The target is a ribbon-helix-helix antitoxin protein from Corynebacterium: MPRKSVPLRIDPAVYNAIAAWANQEMRSVNAQIEVMLRENLRKAGRLPKDTGEIPKRGRPKNPKSQT

The starting binder is an antibody Fv: VH: EVKLVESGGGLVKPGGSLKLSCTASGILFRLNGMSWVRQIPEKRLEWVASIRYNGATNYPDSVKGRFTISRDNVRNILYLQMSSLRSEDTALYYCARGIIPAYWGQGTLVTVSS VL: DIVMTQAAFSNPVTLGTSASISCRSTKSLVDSKGNTHLYWYLQKPGQSPQLLIYQLTNLMSGVPDRFSSSGSGTDFTLRISRVEAEDVGVYYCAQLVEFPMTFGGGTKLEIK

Modelled complex:
């Protein structure tokens, strides 16, 4: 399944905190954001049960941006 | 306000077993990967296990098959089950937040000695 | 496994002057995207290690900007300008470009 692209404009300090956390987890920034979004959806009772796995760092090559 | 508290260390004979616990507070435990790192009395640091938010684990060859990292996301507890302990496993064992250990507890001492 | 090598002691420094700590790896720490997976930790006397710098050059929140790090794919330097008494401790480099994660043996910073 192709992933949806959504441009974000967020406070640079928030971005830097996310990027630091992503590094601690060995995740891309994109994967880190998705993990955080999924947890919030889960807490809210809005996470679909059939949601696929978040791609891991070091997956076989696909085009992607570094953010 | 982040607090990681290890427990369960002690004296154990070679070949024995021990289970370490790490109670986490002040973090969104479910979202965080977690690590165990040990420090040998000569100040050497050695990574011994990590577990991702989704339960995926990694171990170095020195402990693979003898140690098992696990997590309880309801109680916010990280575990390290150690089996077939050897004298070279004697160390201070730290619980840490992150696959890259970023915030560390104070450690619990494991001594393996006859 | 990637071996990380550090000298056990730095050259002693006078408070307020600069210090450098070297670290070498047996394999490049640069990934396919050009990111360098080198980490620096400080263990102050009687304390647990703390992460200072991640991914070669990025300071952790709360770490003073007098700390900096640079390097090539296998040769790295932590620099501390204007060394203060609170900087005393053992500095470890570490890598996680690949598992297992490995640490250097630590370099003790000494004040004259």
């Amino acid at each position: 399944m192709p992933r949806k692209s959504v441009p974000l404009r967020i406070d640079p300090a928030v971005y830097n905190a996310i990027a630091a956390w992503a590094n601690q987890e060995m995740r891309s920034v994109n994967a880190q954001i998705e993990v955080m979004l999924r947890e919030n959806l889960r807490k809210a009772g809005r996470l679909p049960k059939d949601t696929g796995e978040i791609p891991k760092r070091g997956r076989p090559k696909n085009p992607k941006s570094q953010t | 306000e982040v607090k990681l508290v290890e427990s369960g260390g002690g004296l154990v004979k070679p070949g024995g077993s021990l289970k370490l616990s790490c109670t986490a507070s002040g973090i969104l435990f479910r979202l965080n990967g977690m690590s165990w790192v040990r420090q040998i009395p000569e100040k050497r640091l050695e990574w011994v296990a990590s577990i991702r938010y989704n339960g995926a684990t990694n171990y170095p060859d020195s402990v693979k098959g003898r140690f098992t990292i696990s997590r309880d996301n309801v109680r916010n507890i990280l575990y390290l089950q150690m089996s077939s302990l050897r004298s070279e496993d004697t160390a201070l064992y730290y619980c840490a937040r992150g696959i890259i250990p970023a915030y560390w507890g104070q450690g619990t001492l494991v001594t393996v000695s006859s | 496994d990637i071996v990380m090598t550090q000298a056990a002691f730095s050259n002693p420094v006078t408070l307020g002057t600069s210090a450098s700590i070297s670290c070498r790896s047996t394999k490049s720490l640069v990934d396919s995207k050009g990111n360098t997976h080198l980490y620096w930790y400080l263990q102050k006397p009687g304390q647990s290690p703390q992460l200072l710098i991640y991914q070669l050059t990025n300071l952790m929140s709360g770490v003073p900007d007098r700390f900096s790090s640079s390097g090539s794919g296998t040769d790295f330097t932590l620099r501390i300008s204007r060394v203060e008494a609170e900087d005393v401790g053992v500095y470890y480099c570490a890598q996680l470009v690949e598992f297992p994660m490995t640490f250097g043996g630590g370099t003790k910073l000494e004040i004259k």

The Fv sits over target residues Ala20 to Arg27 and a helix running through Val35, Met36, Glu39 and Arg42. Binder residues are marked VH or VL, and unmarked residues belong to the target. Numbering is sequential along each chain. All structures and binding outcomes here come from computational prediction, not measurement.

## Mutant 1

Q: What happens with VH Ala56 to Tyr, VH Ile99 to Asn and VL Lys33 to Tyr?

A: Predicted binding is weaker, so the starting design remains the template, the best design so far. In CDR-H3, VH Asn99 keeps the backbone hydrogen bond to Gln24 but stops packing against Glu25. VL Tyr33 reaches Arg57, yet the pose shifts, and no single substitution can be blamed.

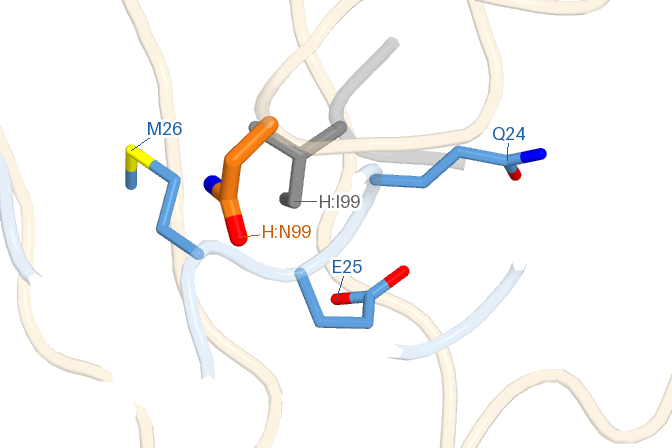
VH Ile99 to Asn beside Gln24, Glu25 and Met26, with the old side chain gray, the new one orange and target residues blue. In every panel, a dashed line is a polar contact in that particular model; a bond that most other predictions lack is treated as absent in the text.

## Mutant 2

Q: What about VH Ala56 to Leu, VH Gly98 to Glu and VH Ile99 to Leu?

A: Computed binding goes down sharply. No reliable pose emerges, so contacts cannot explain it. VH Gly98 lies near Glu25, where an added negative charge may be repelled.

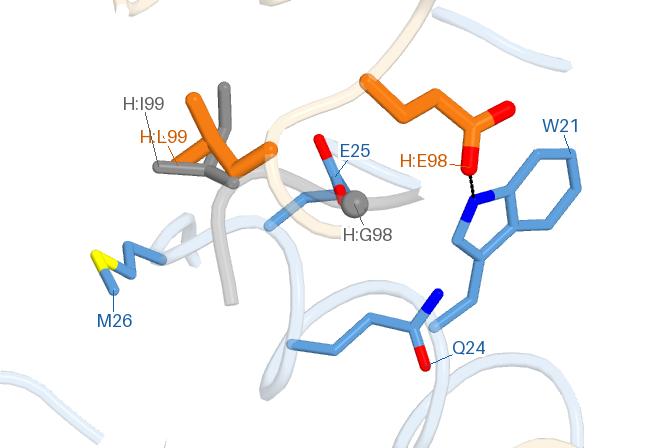
VH Ile99 to Leu and VH Gly98 to Glu near Gln24, Glu25 and Met26.

## Mutant 3

Q: How do VH Arg30 to Lys, VH Tyr53 to Phe and VL Tyr54 to Arg fare?

A: They give weaker predicted binding. VH Lys30 forms a salt bridge with Glu39, and the other two keep their partners. However, the pose shifts, separating VH Leu31 from Met36 and breaking the hydrogen bond from VL Gln55 to Asn23, losses that may outweigh the bridge.

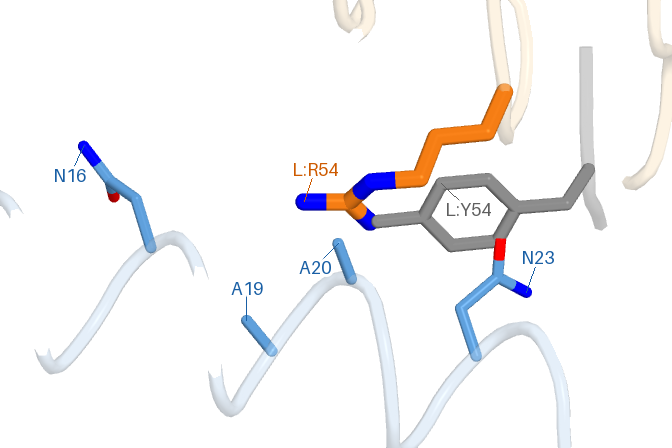
VL Tyr54 to Arg beside Ala20 and Asn23.

## Mutant 4

Q: What follows from VH Ile99 to Met and VL Lys33 to Asn?

A: Computed binding is essentially unchanged, and the template stays. Methionine, also hydrophobic, reproduces isoleucine's contacts with Gln24, Glu25 and Met26. VL position 33 has no stable contact either way.

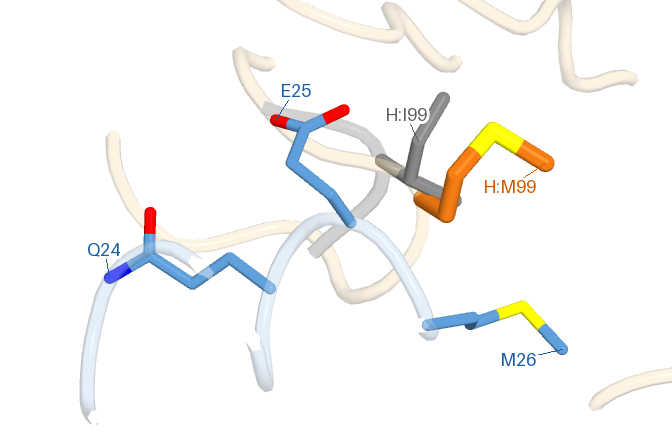
VH Ile99 to Met with Gln24, Glu25 and Met26.

## Mutant 5

Q: What do VH Ala102 to Asp and VL Phe99 to Trp do?

A: Predicted binding is stronger, and both enter the template. In CDR-L3, VL Phe99 rests on Met26, whereas the larger tryptophan lies against Pro60 and Asn62 and forms a backbone hydrogen bond with Lys61. VH Asp102 touches Gln24 as alanine does. Engaging this further stretch of target plausibly supplies the gain, though neither substitution is tested alone.

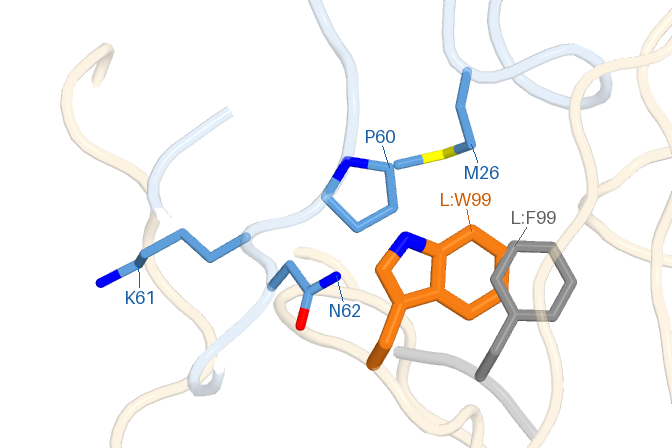
VL Phe99 to Trp with Met26, Pro60, Lys61 and Asn62.

## Mutant 6

Q: What is the effect of VH Asn32 to Phe with VH Arg52 to Tyr?

A: Computed binding goes down steeply. VH Phe32 still touches Trp21 but cannot make asparagine's hydrogen bond to it. VH Tyr52 meets Pro60, giving up arginine's contact with Arg59 and its hydrogen bond to the Glu25 backbone. Losing these polar anchors may explain why the pose shifts.

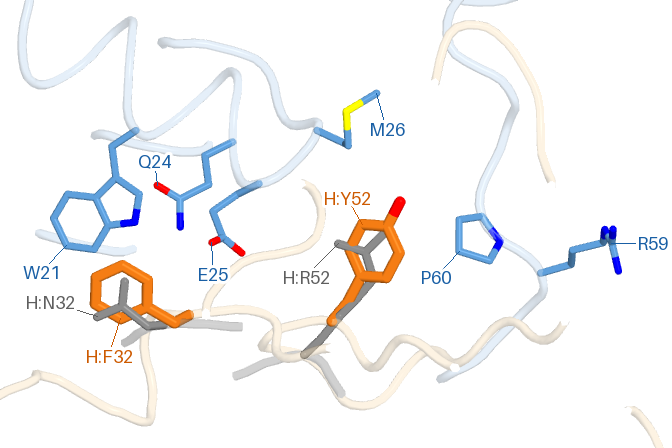
VH Arg52 to Tyr and VH Asn32 to Phe near Trp21, Glu25, Arg59 and Pro60.

## Mutant 7

Q: And VH Asn32 to Phe with VH Asn54 to Asp?

A: This pair has weaker predicted binding. The hydrogen bond to Trp21 again disappears, while VH position 54 moves from grazing Arg59 to resting against Lys56. The shifted pose also breaks the backbone bond between VH Ile99 and Gln24, a likely cost.

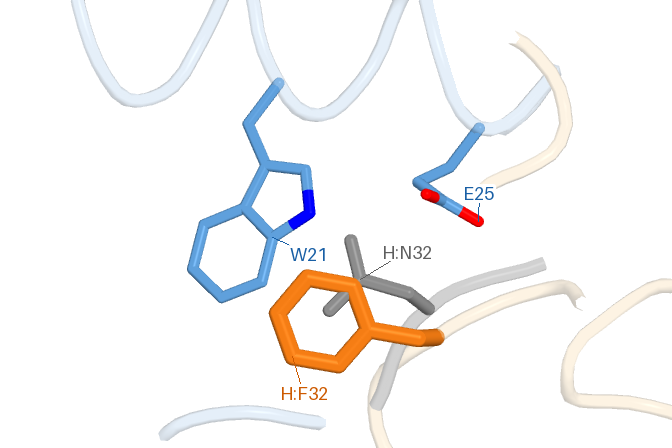
VH Asn32 to Phe beside Trp21 and Glu25.

## Mutant 8

Q: How does the template respond to VH Ile100 to Ser and VL Glu98 to Asp?

A: Predicted binding is much weaker. VH Ser100 gains a hydrogen bond to the Asn23 backbone but loses isoleucine's packing against Gln24 and Met26. The shorter VL Asp98 leaves Lys61 and only brushes Pro63. The new bond apparently cannot replace the lost packing.

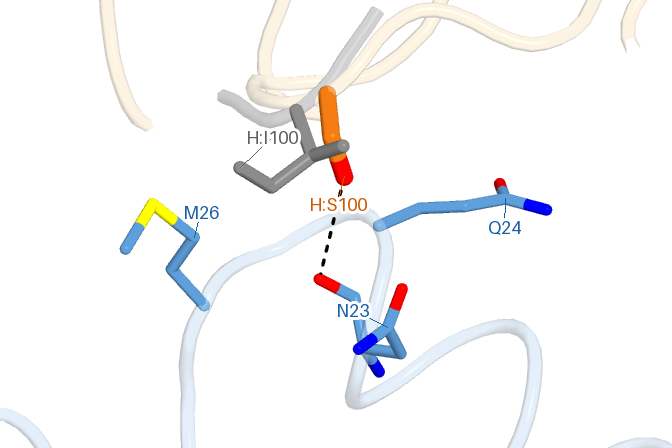
VH Ile100 to Ser with Asn23, Gln24 and Met26.

## Mutant 9

Q: What about VH Ile100 to Thr and VL Leu96 to Ile?

A: Computed binding goes far down. VH Thr100 keeps the backbone bond to Gln24 and the Met26 contact, but no longer packs against Gln24. VL Ile96 retains Met26 and loses Pro60. Side-chain size and shape may matter at either position.

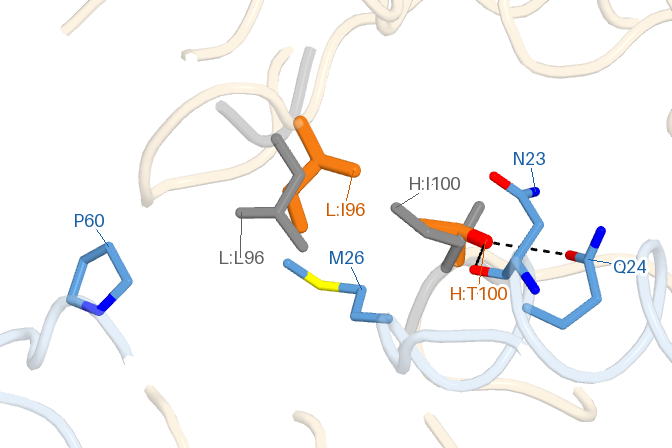
VH Ile100 to Thr and VL Leu96 to Ile near Gln24, Met26 and Pro60.

## Mutant 10

Q: What comes of VH Leu31 to Ile and VH Asn54 to Asp?

A: Computed binding goes up, making this the template. As the pose shifts, VH Ile31 in CDR-H1 adds Val35 to leucine's contacts with Trp21, Met36 and Glu39. In CDR-H2, VH Asp54 turns a glancing contact with Arg59 into a salt bridge. Both hydrophobic fit and charge pairing could contribute.

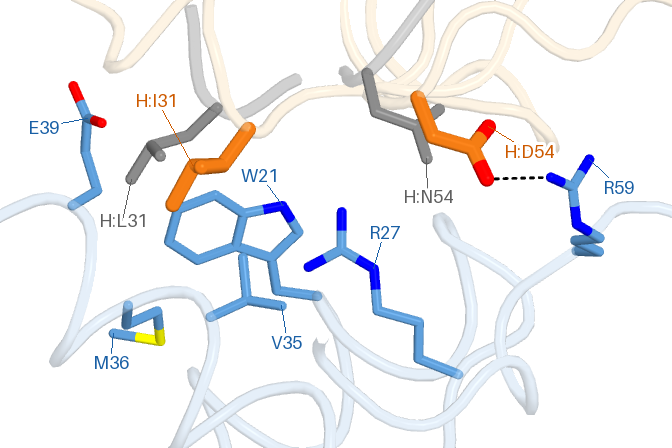
VH Leu31 to Ile and VH Asn54 to Asp with Trp21, Val35, Met36, Glu39 and Arg59.

## Mutant 11

Q: What happens with VH Asn32 to Phe, VH Arg52 to Tyr and VH Thr57 to Ile?

A: Predicted binding is stronger, and all three carry forward. VH Phe32 again touches Trp21 without a hydrogen bond. VH Tyr52 lies against Arg59, removing a positive charge from beside it, and VH Asp54 and VH Asp61 gain salt bridges to Lys56 and Lys64, respectively.

The same aromatic pair fares poorly in mutant 6, so the pose that comes with VH Ile31 and VH Asp54 may suit it better. VH Ile57 makes no stable contact, but could act indirectly.

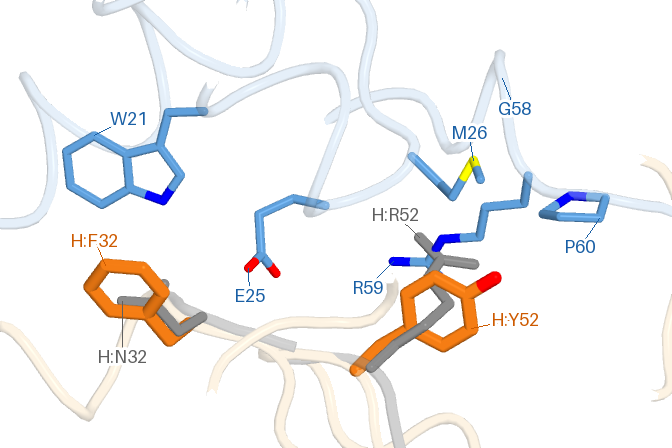
VH Arg52 to Tyr and VH Asn32 to Phe near Trp21, Gly58 and Arg59.

## Mutant 12

Q: How do VH Phe32 to Tyr and VH Gly98 to Gln fare?

A: Computed binding holds about level, and neither is kept. VH Tyr32 preserves the Trp21 contact. Where glycine hardly reaches the target, VH Gln98 packs against Gln24 and Glu25 and hydrogen-bonds to Glu25 and the Trp21 backbone. Losing the salt bridge to Lys56 may offset this.

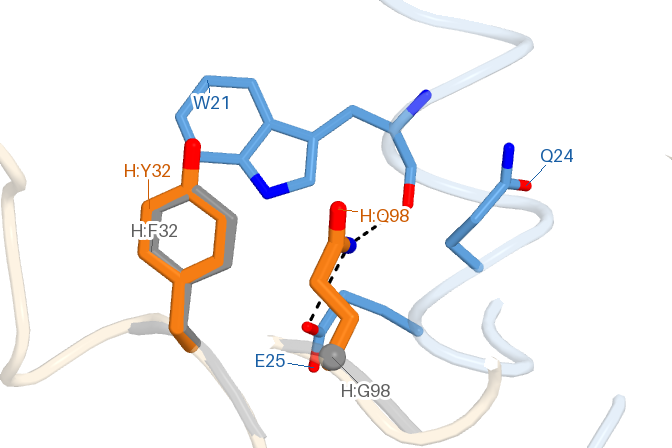
VH Gly98 to Gln and VH Phe32 to Tyr beside Trp21, Gln24 and Glu25.

## Mutant 13

Q: What do VH Gly33 to Ser and VH Ile99 to Tyr do?

A: Weaker predicted binding results. VH Ser33 adds a hydrogen bond to Glu25, but VH Tyr99 trades Gln24, Glu25 and Met26 for Pro60 as the pose shifts. The ring may be too bulky for isoleucine's place.

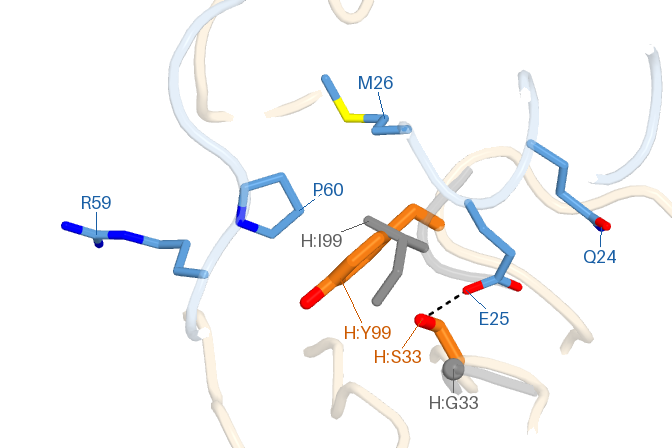
VH Ile99 to Tyr and VH Gly33 to Ser with Gln24, Glu25, Met26 and Pro60.

## Mutant 14

Q: What follows from VH Ile31 to Tyr, VL Tyr54 to Met and VL Trp99 to Asp?

A: Computed binding goes down greatly. In a shifted pose, VH Tyr31 reaches Ile54 but leaves Trp21, Met36 and Glu39. VL Met54 loses Ala20 and Asn23, and VL Asp99 merely skims Lys61, without tryptophan's hold on Pro60 and Asn62. Any of these losses could contribute.

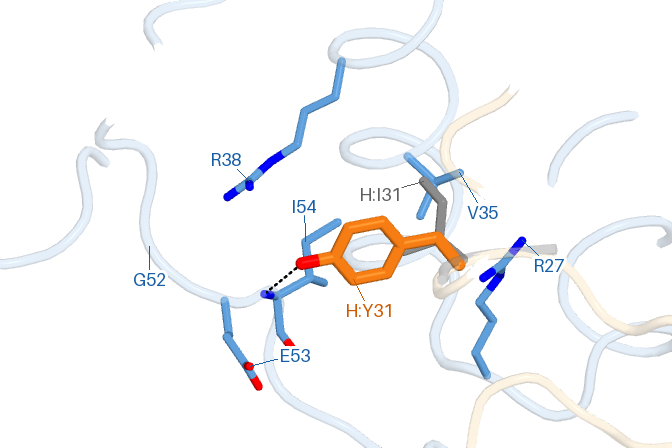
VH Ile31 to Tyr near Arg27, Val35 and Ile54, with the old binder laid onto the new pose.

## Mutant 15

Q: What is the effect of VH Ile100 to Met and VL Met60 to Gln?

A: Predicted binding is stronger, and both join the template. VH Met100 preserves packing against Gln24 and Met26, while its backbone and that of VH Pro101 gain hydrogen bonds to Gln24. VL Gln60 gives up its position's Gln24 contact, and VL Tyr39 regains a hydrogen bond to Asn23. Flexible methionine may let CDR-H3 settle more closely, though the two effects are not separated.

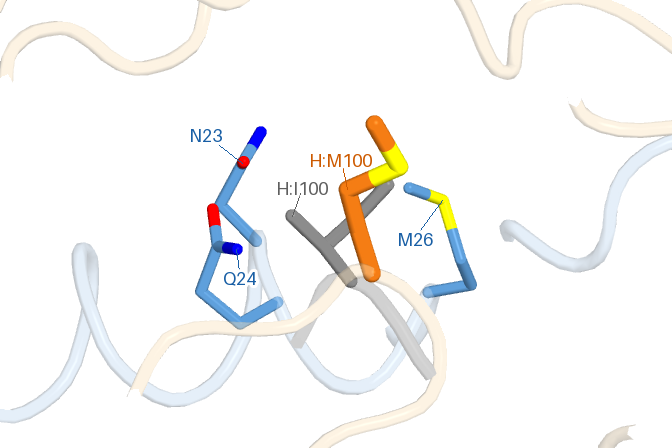
VH Ile100 to Met beside Asn23, Gln24 and Met26.

## What this target wants

Mutant 15 is the best design overall, with far stronger predicted binding than the start. It combines the substitutions of mutants 5, 10, 11 and 15: VH: EVKLVESGGGLVKPGGSLKLSCTASGILFRIFGMSWVRQIPEKRLEWVASIYYDGAINYPDSVKGRFTISRDNVRNILYLQMSSLRSEDTALYYCARGIMPDYWGQGTLVTVSS VL: DIVMTQAAFSNPVTLGTSASISCRSTKSLVDSKGNTHLYWYLQKPGQSPQLLIYQLTNLQSGVPDRFSSSGSGTDFTLRISRVEAEDVGVYYCAQLVEWPMTFGGGTKLEIK

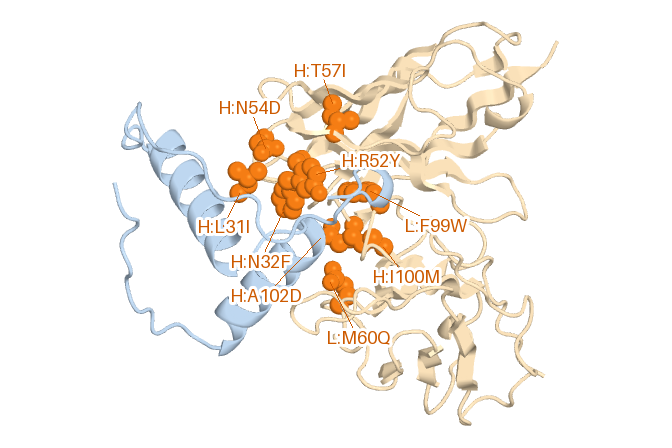
The final complex, with the target pale blue, the binder pale orange and side chains that differ from the start as orange spheres.

The predictions favor a CDR-H3 whose backbone bonds to Gln24, with isoleucine or methionine at VH 99 and methionine at VH 100 covering Gln24 to Met26. They also favor isoleucine at VH 31 against Trp21, Val35 and Met36, tryptophan at VL 99 and leucine at VL 96 against Pro60, and tyrosine at VL 54 against Ala20 and Asn23. Aspartates at VH 54 and VH 61 complement Arg59 and Lys64. Aromatics at VH 32 and VH 52 are favored only alongside VH Ile31, VH Asp54 and VH Ile57.

The predictions disfavor small polar residues at VH 100, asparagine or tyrosine at VH 99, glutamate at VH 98, tyrosine at VH 31 and aspartate at VL 99. Because every mutant combines substitutions, these preferences are inferences, but added hydrogen bonds repeatedly fail to raise computed binding when central packing is lost.